# Mutating a helical minibinder against a PRD domain-containing protein

The starting design was an 87-residue minibinder that laid its third and fourth helices against a mostly helical surface of a PRD domain-containing protein from Lacticaseibacillus paracasei.

Target sequence, possibly a single domain of the protein: MRLVDQYLVRTVGERDSEMFLIHLSVALERSHKQEPVDALPDNLWAEVTADPAYQKALSIWQHVAASRPVEFSDFETRYIIMHLVNILRRG

Starting binder sequence: SPLERAKRKFKEAFVRRGFDEEEVDRRLNEVVEEAKREGIPISEGFARLWAANIVILMNAGLLDDEELIELILEFIDVLFILLEASQ

The two are predicted to dock like this:
């Protein structure tokens, strides 16, 4: 089973980074097509904004969004920031 | 081709950060062939390899906030090239 083999050799940090970048690629395609995205549940978002890494994640993302012609809905931005918080929590 | 331009941009991003050019090229070719074989978007395969390389930099202590921002921006540039190919 290919998925089992990949799970056994990957680190949690690699998985968090994959999820962030895959979500970013999907968000770019979705934004290009203007497809809707479901809201992150309020209780999960509250956990994200309460995380000590949240302010850094927000600052990083704001810098990125100011530097490239990307437009994401507020809902999509929340998912991106959640994944970025997960990466930064390890550092 | 857009794919070759995207591969070159990917390679440049990591070679300038100390990665071995032949190894990055080999891994990129593996990723592209695997994505085709599995029927997943090439952008997803690129994201997985880019993430693996980010983790290498992170574990080496070479990834501060500025470098993370630059790597995200460079990946977005690669994604835009790949989007050209998906017309």
């Amino acid at each position: 089973m290919r998925l089992v083999d990949q799970y056994l050799v990957r680190t949690v940090g690699e998985r968090d980074s994959e999820m962030f970048l895959i979500h970013l690629s999907v968000a770019l395609e979705r934004s290009h097509k203007q497809e809707p995205v479901d809201a992150l549940p309020d209780n999960l978002w509250a956990e994200v904004t309460a995380d000590p890494a949240y302010q850094k994640a927000l600052s990083i993302w704001q810098h990125v969004a100011a530097s490239r012609p990307v437009e994401f809905s507020d809902f999509e931005t929340r998912y991106i920031i959640m994944h970025l918080v997960n990466i930064l929590r390890r550092g | 081709s857009p794919l070759e331009r995207a591969k070159r941009k990917f390679k440049e991003a990591f070679v300038r950060r100390g990665f071995d050019e032949e190894e990055v090229d080999r891994r990129l070719n593996e990723v592209v062939e695997e994505a085709k074989r599995e029927g997943i978007p090439i952008s997803e395969g690129f994201a997985r390899l880019w993430a693996a390389n980010i983790v290498i930099l992170m574990n080496a202590g070479l990834l501060d906030d500025e470098e993370l921002i630059e790597l995200i921006l460079e990946f977005i540039d690669v994604l835009f090239i790949l989007l050209e190919a998906s017309q």

On binder helix 3, Glu44, Ala47 and Trp50 covered the target's Leu21 and Ile22, while Arg48, Ala51 and Val55 met a polar stretch formed by Glu14, Ser17 and Glu18. Helix 4 set a row of hydrophobic side chains against the target, flanked by salt bridges from binder Asp65 to target Lys56 and from binder Asp77 to target Arg68.

Each round made a mutation in the template, meaning the best design so far. All structures and outcomes came from computer prediction, not from experiment.

## Round 1: Asp65Leu

Binder Asp65, early in helix 4, rested against the target's Ile60 and paired with its Lys56. For predicted binding to the target, Asp65Leu was very harmful. Leucine touched both residues but could not form the salt bridge. That loss may have contributed in this template, though the contacts alone did not establish the cause. Asp65 stayed.

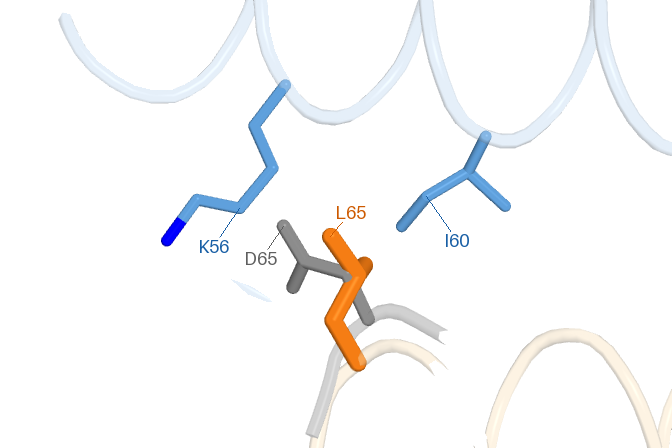
Asp65Leu beside target Lys56 and Ile60, with the old side chain in gray, the new one in orange and target residues in blue. These views use one predicted model apiece and draw its polar contacts as dashes; some don't hold up in repeat predictions, and the text doesn't count them.

## Round 2: Asp65Trp

Asp65Trp put a large aromatic ring at the same site, next to target Lys56 and Ile60. The mutation was predicted to be unfavorable for binding. Tryptophan kept both neighbors without the charge pairing, and its extra surface apparently offered too little in return. The template was unchanged.

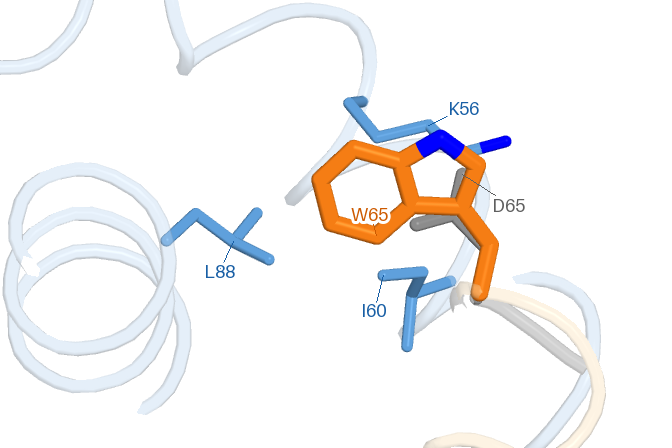
Asp65Trp with target Lys56, Ile60 and Leu88.

## Round 3: Phe75Asn

Binder Phe75, in helix 4, lay against the target's Leu21. The expected effect of Phe75Asn was weaker binding. Asparagine only grazed target Leu21 and Leu24, and a small polar amide probably covered these leucines less well than the ring had. Phe75 was retained.

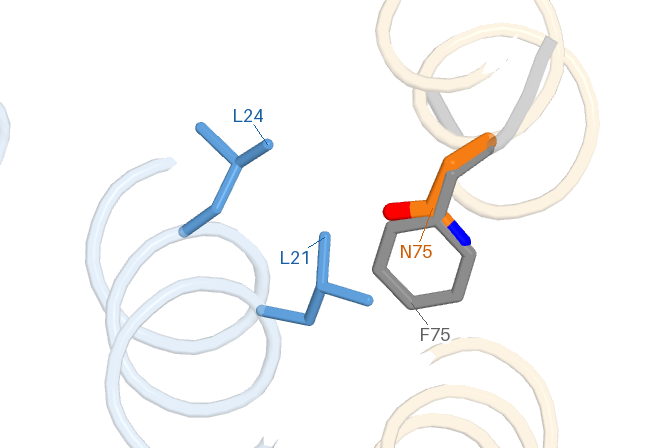
Phe75Asn with target Leu21 and Leu24.

## Round 4: Asp65Pro

Asp65Pro again replaced the binder aspartate that met target Lys56 and Ile60. In the model, it did great harm to binding. Proline still touched Lys56 but lost the salt bridge and the Ile60 contact, and its rigid backbone may also have disturbed the start of the helix. It was discarded.

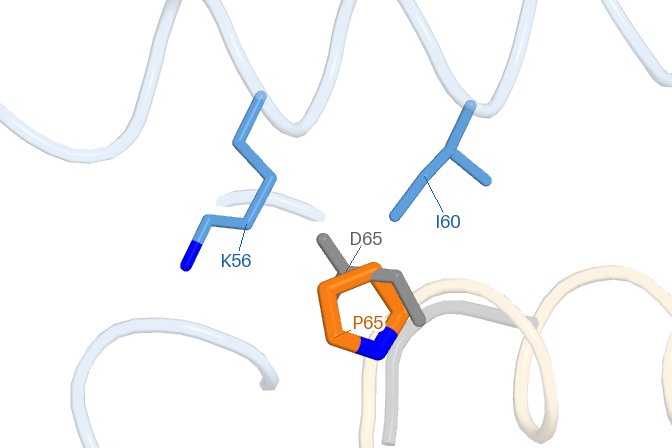
Asp65Pro with target Lys56 and Ile60.

## Round 5: Val55Tyr

Binder Val55, in helix 3, touched the target's Glu14. Val55Tyr was computed to be neutral for binding. Tyrosine kept that contact, reached target Gly13 and Arg10, and formed a hydrogen bond to the Arg10 backbone. Such a bond may gain little when it merely replaces one to water. Val55 remained.

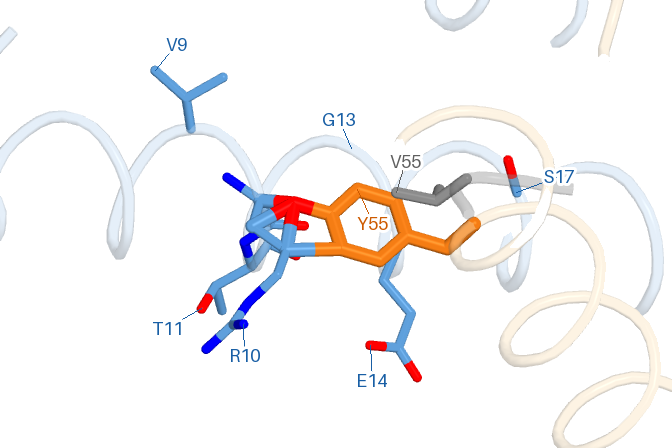
Val55Tyr with target residues including Arg10, Gly13 and Glu14.

## Round 6: Ile54Met

Binder Ile54, also in helix 3, made only glancing contact with the target's Ser17 and Leu21. The predicted effect of Ile54Met was stronger binding. Methionine touched the same pair just as lightly, so the contacts did not explain the gain. Ile54Met was carried forward into the template.

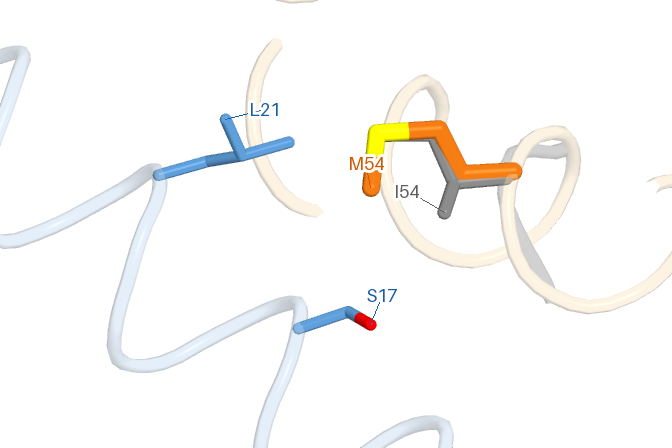
Ile54Met with target Ser17 and Leu21.

## Round 7: Ile72Leu

Binder Ile72, in helix 4, sat on the target's Phe20 and Val64. For modelled binding, Ile72Leu was inconsequential. Leucine held both contacts, and binder Phe75 settled against target Leu24. This hydrophobic patch seemed to accept either isomer, and the template kept isoleucine.

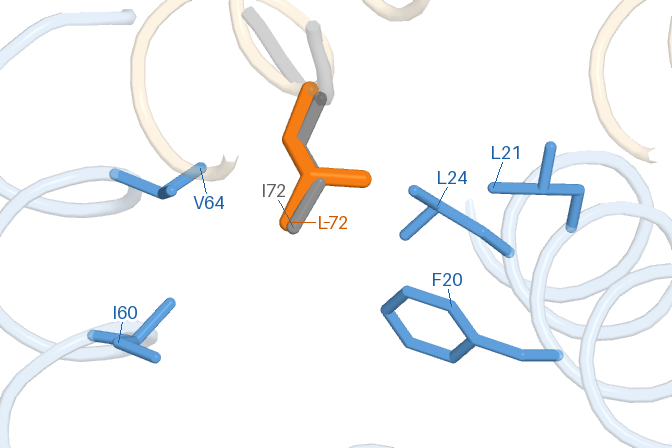
Ile72Leu with target Phe20, Leu21, Leu24, Ile60 and Val64.

## Round 8: Phe80Glu

Binder Phe80, late in helix 4, leaned on the target's Leu28 and on Pro69 in a target loop. Phe80Glu was predicted to be favorable for binding. Glutamate kept the Leu28 contact, left Pro69 and formed a hydrogen bond to target His32, while binder Ile76 lost its contact with target Arg68.

The site probably suited a side chain of mixed character, with methylene groups to lie against the leucine and a carboxylate to meet the histidine. Phe80Glu joined Ile54Met in the template.

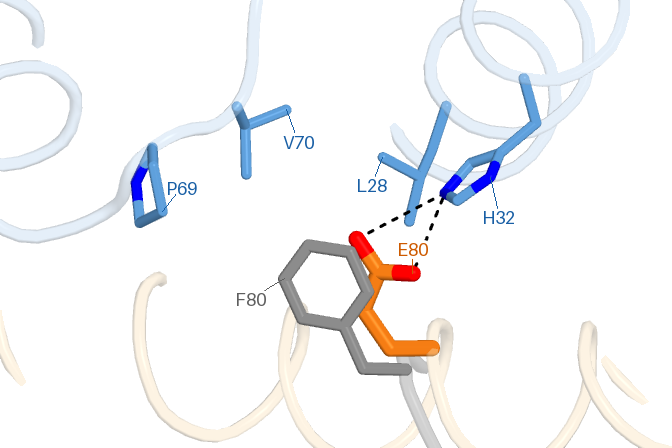
Phe80Glu with target Leu28, His32, Pro69 and Val70.

## Round 9: Leu68Tyr

Binder Leu68, in helix 4, brushed the target's Ile60, Leu84 and Leu88. With Leu68Tyr, binding was expected to be neither stronger nor weaker. Tyrosine pressed against Ile60, but binder Asp65 no longer packed against target Lys56 and Ile60, so gain and loss may have cancelled. Leu68 stayed.

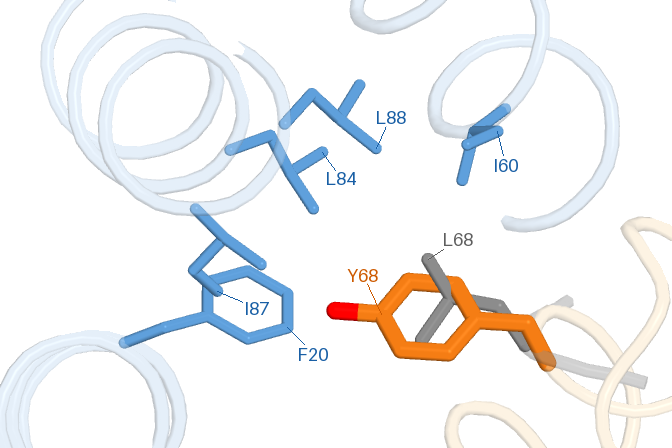
Leu68Tyr with target Phe20, Ile60, Leu84, Ile87 and Leu88.

## Round 10: Ile72Leu

Ile72Leu recurred, now in the template carrying Glu80, where binder Ile72 still met target Phe20 and Val64. It made no real difference to predicted binding. Leucine kept both partners, and binder Ile69, Phe75 and Ile76 gained contacts with target Val64, Leu24 and Arg68, respectively. These probably reflected an equally good way of packing, and the mutation was not adopted.

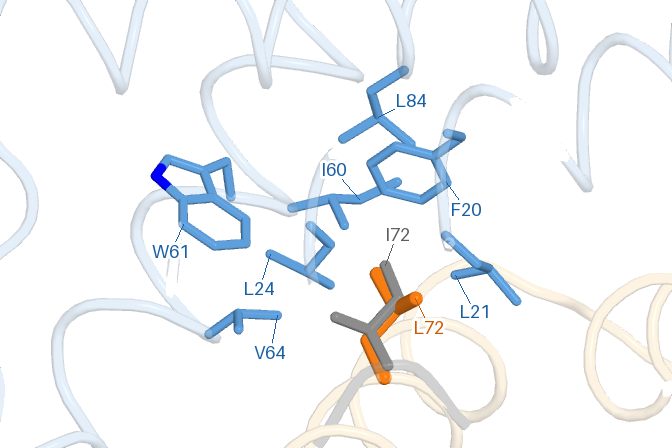
Ile72Leu with target residues including Phe20, Leu24 and Val64.

## Round 11: Leu73Lys

Binder Leu73, in helix 4, touched the target's Val64, Ser67 and Arg68. Leu73Lys was neutral for computed binding. Lysine kept only Val64, and binder Asp65 lost contact with target Ile60. However, binder Ile76 regained target Arg68 and binder Glu80 packed against target His32, which may have compensated. The template kept Leu73.

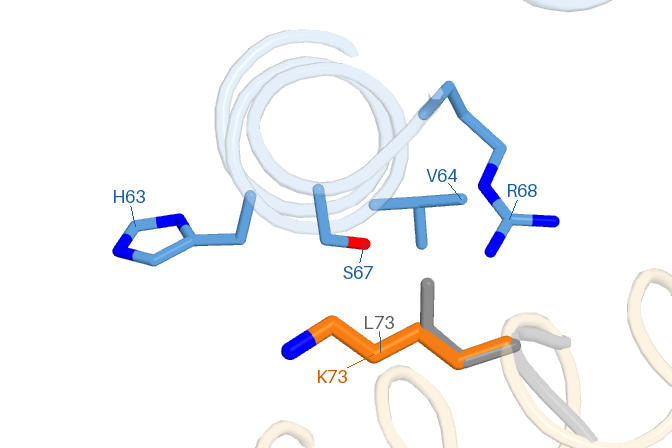
Leu73Lys with target His63, Val64, Ser67 and Arg68.

## Round 12: Met54Tyr

Binder Met54 only skimmed the target's Ser17 and Leu21. Met54Tyr was predicted to leave binding about as strong as before. Tyrosine made firmer contact with Ser17, to no evident advantage. Both methionine and tyrosine lack isoleucine's branch next to the backbone, which might have suited this helical position. Met54 remained.

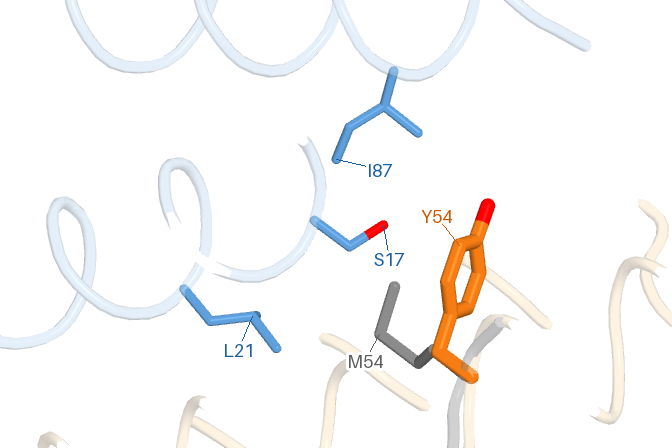
Met54Tyr with target Ser17, Leu21 and Ile87.

## Round 13: Asp65Glu

Asp65Glu lengthened the binder side chain that touched target Ile60 and paired with target Lys56. For predicted binding, the mutation was inconsequential. Glutamate kept only the Ile60 contact despite its negative charge, suggesting that this template did not depend on the salt bridge. Aspartate was retained.

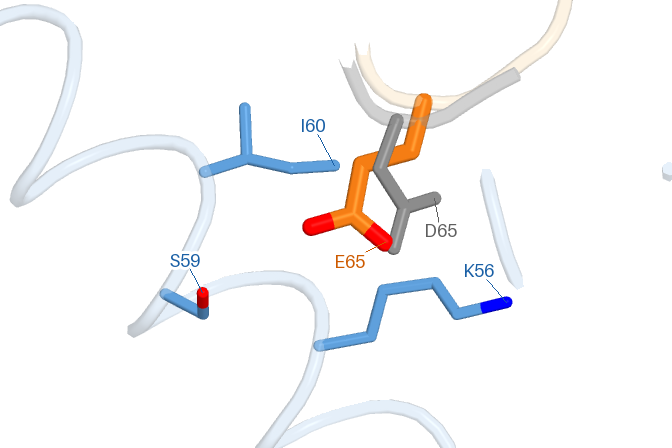
Asp65Glu with target Lys56, Ser59 and Ile60.

## Round 14: Asp65Tyr

Asp65Tyr removed the binder's charge beside target Lys56 and Ile60. It was modelled as neutral for binding. Tyrosine lost the salt bridge but touched both residues and reached target Leu88, which may have offset the loss. The template had changed since tryptophan was tried here, so the two rings could not be compared directly. Asp65 stayed.

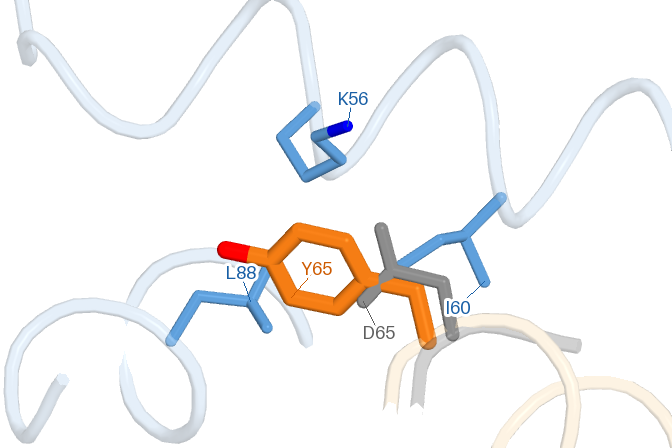
Asp65Tyr with target Lys56, Ile60 and Leu88.

## Round 15: Ile56Trp

Binder Ile56, in helix 3, had no consistent contact with the target. Ile56Trp was expected neither to strengthen nor to weaken binding. Tryptophan found no lasting partner either, although binder Met58 came to rest on target Ile87. The added bulk probably lay outside the interface, and it was not kept.

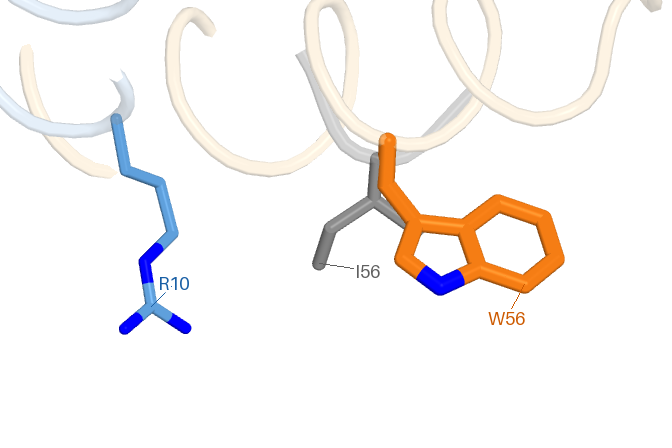
Ile56Trp with target Arg10.

## Round 16: Leu83Met

In the template, binder Leu83 lay near the end of helix 4 against the target's Leu28, Glu29 and His32. Leu83Met was of little consequence for predicted binding. Methionine met the same residues, and binder Ile76 regained target Arg68. The two similarly sized nonpolar side chains appeared interchangeable, and Leu83 remained.

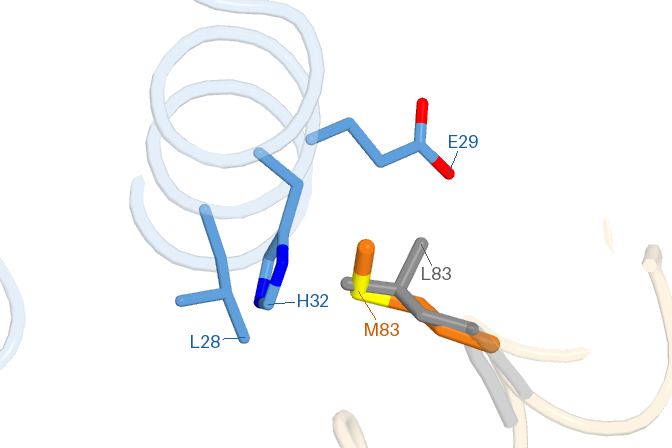
Leu83Met with target Leu28, Glu29 and His32.

## The resulting design: Ile54Met and Phe80Glu

The best design carried Ile54Met and Phe80Glu. It was predicted to bind far better than the starting design, and its interface was modelled with confidence.

Final binder sequence: SPLERAKRKFKEAFVRRGFDEEEVDRRLNEVVEEAKREGIPISEGFARLWAANMVILMNAGLLDDEELIELILEFIDVLEILLEASQ

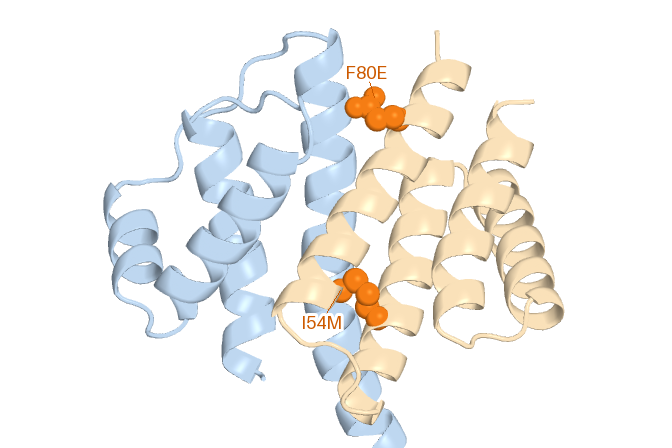
The final complex, with the target in pale blue, the binder in pale orange and the side chains from Ile54Met and Phe80Glu as orange spheres.

## What this target wants from a binder

The predictions favored a nonpolar core with polar partners at its margins. Binder Ala47, Trp50 and Phe75 covered target Leu21, while binder Ile69, Ile72, Leu73, Ile76 and Leu79 spanned target Ile60, Phe20, Val64, Leu24 and Leu28. Position 75 preferred a large hydrophobic ring to a small amide, whereas positions 72 and 83 accepted similar nonpolar residues and position 73 tolerated lysine. In the final model, binder Arg48 and Asp77 formed salt bridges with target Glu18 and Arg68, though neither was tested by mutation.

The favored changes were glutamate at binder position 80, within hydrogen-bonding reach of target His32, and methionine at position 54, where tyrosine did about as well. Aspartate was a safe choice at binder position 65, with glutamate and tyrosine tolerated in the later template.

The predictions argued against leucine, proline and tryptophan at position 65 and asparagine at position 75, at least in the starting design. They also gave no reward for extra bulk at positions 55, 56 or 68, even where it brought new contacts.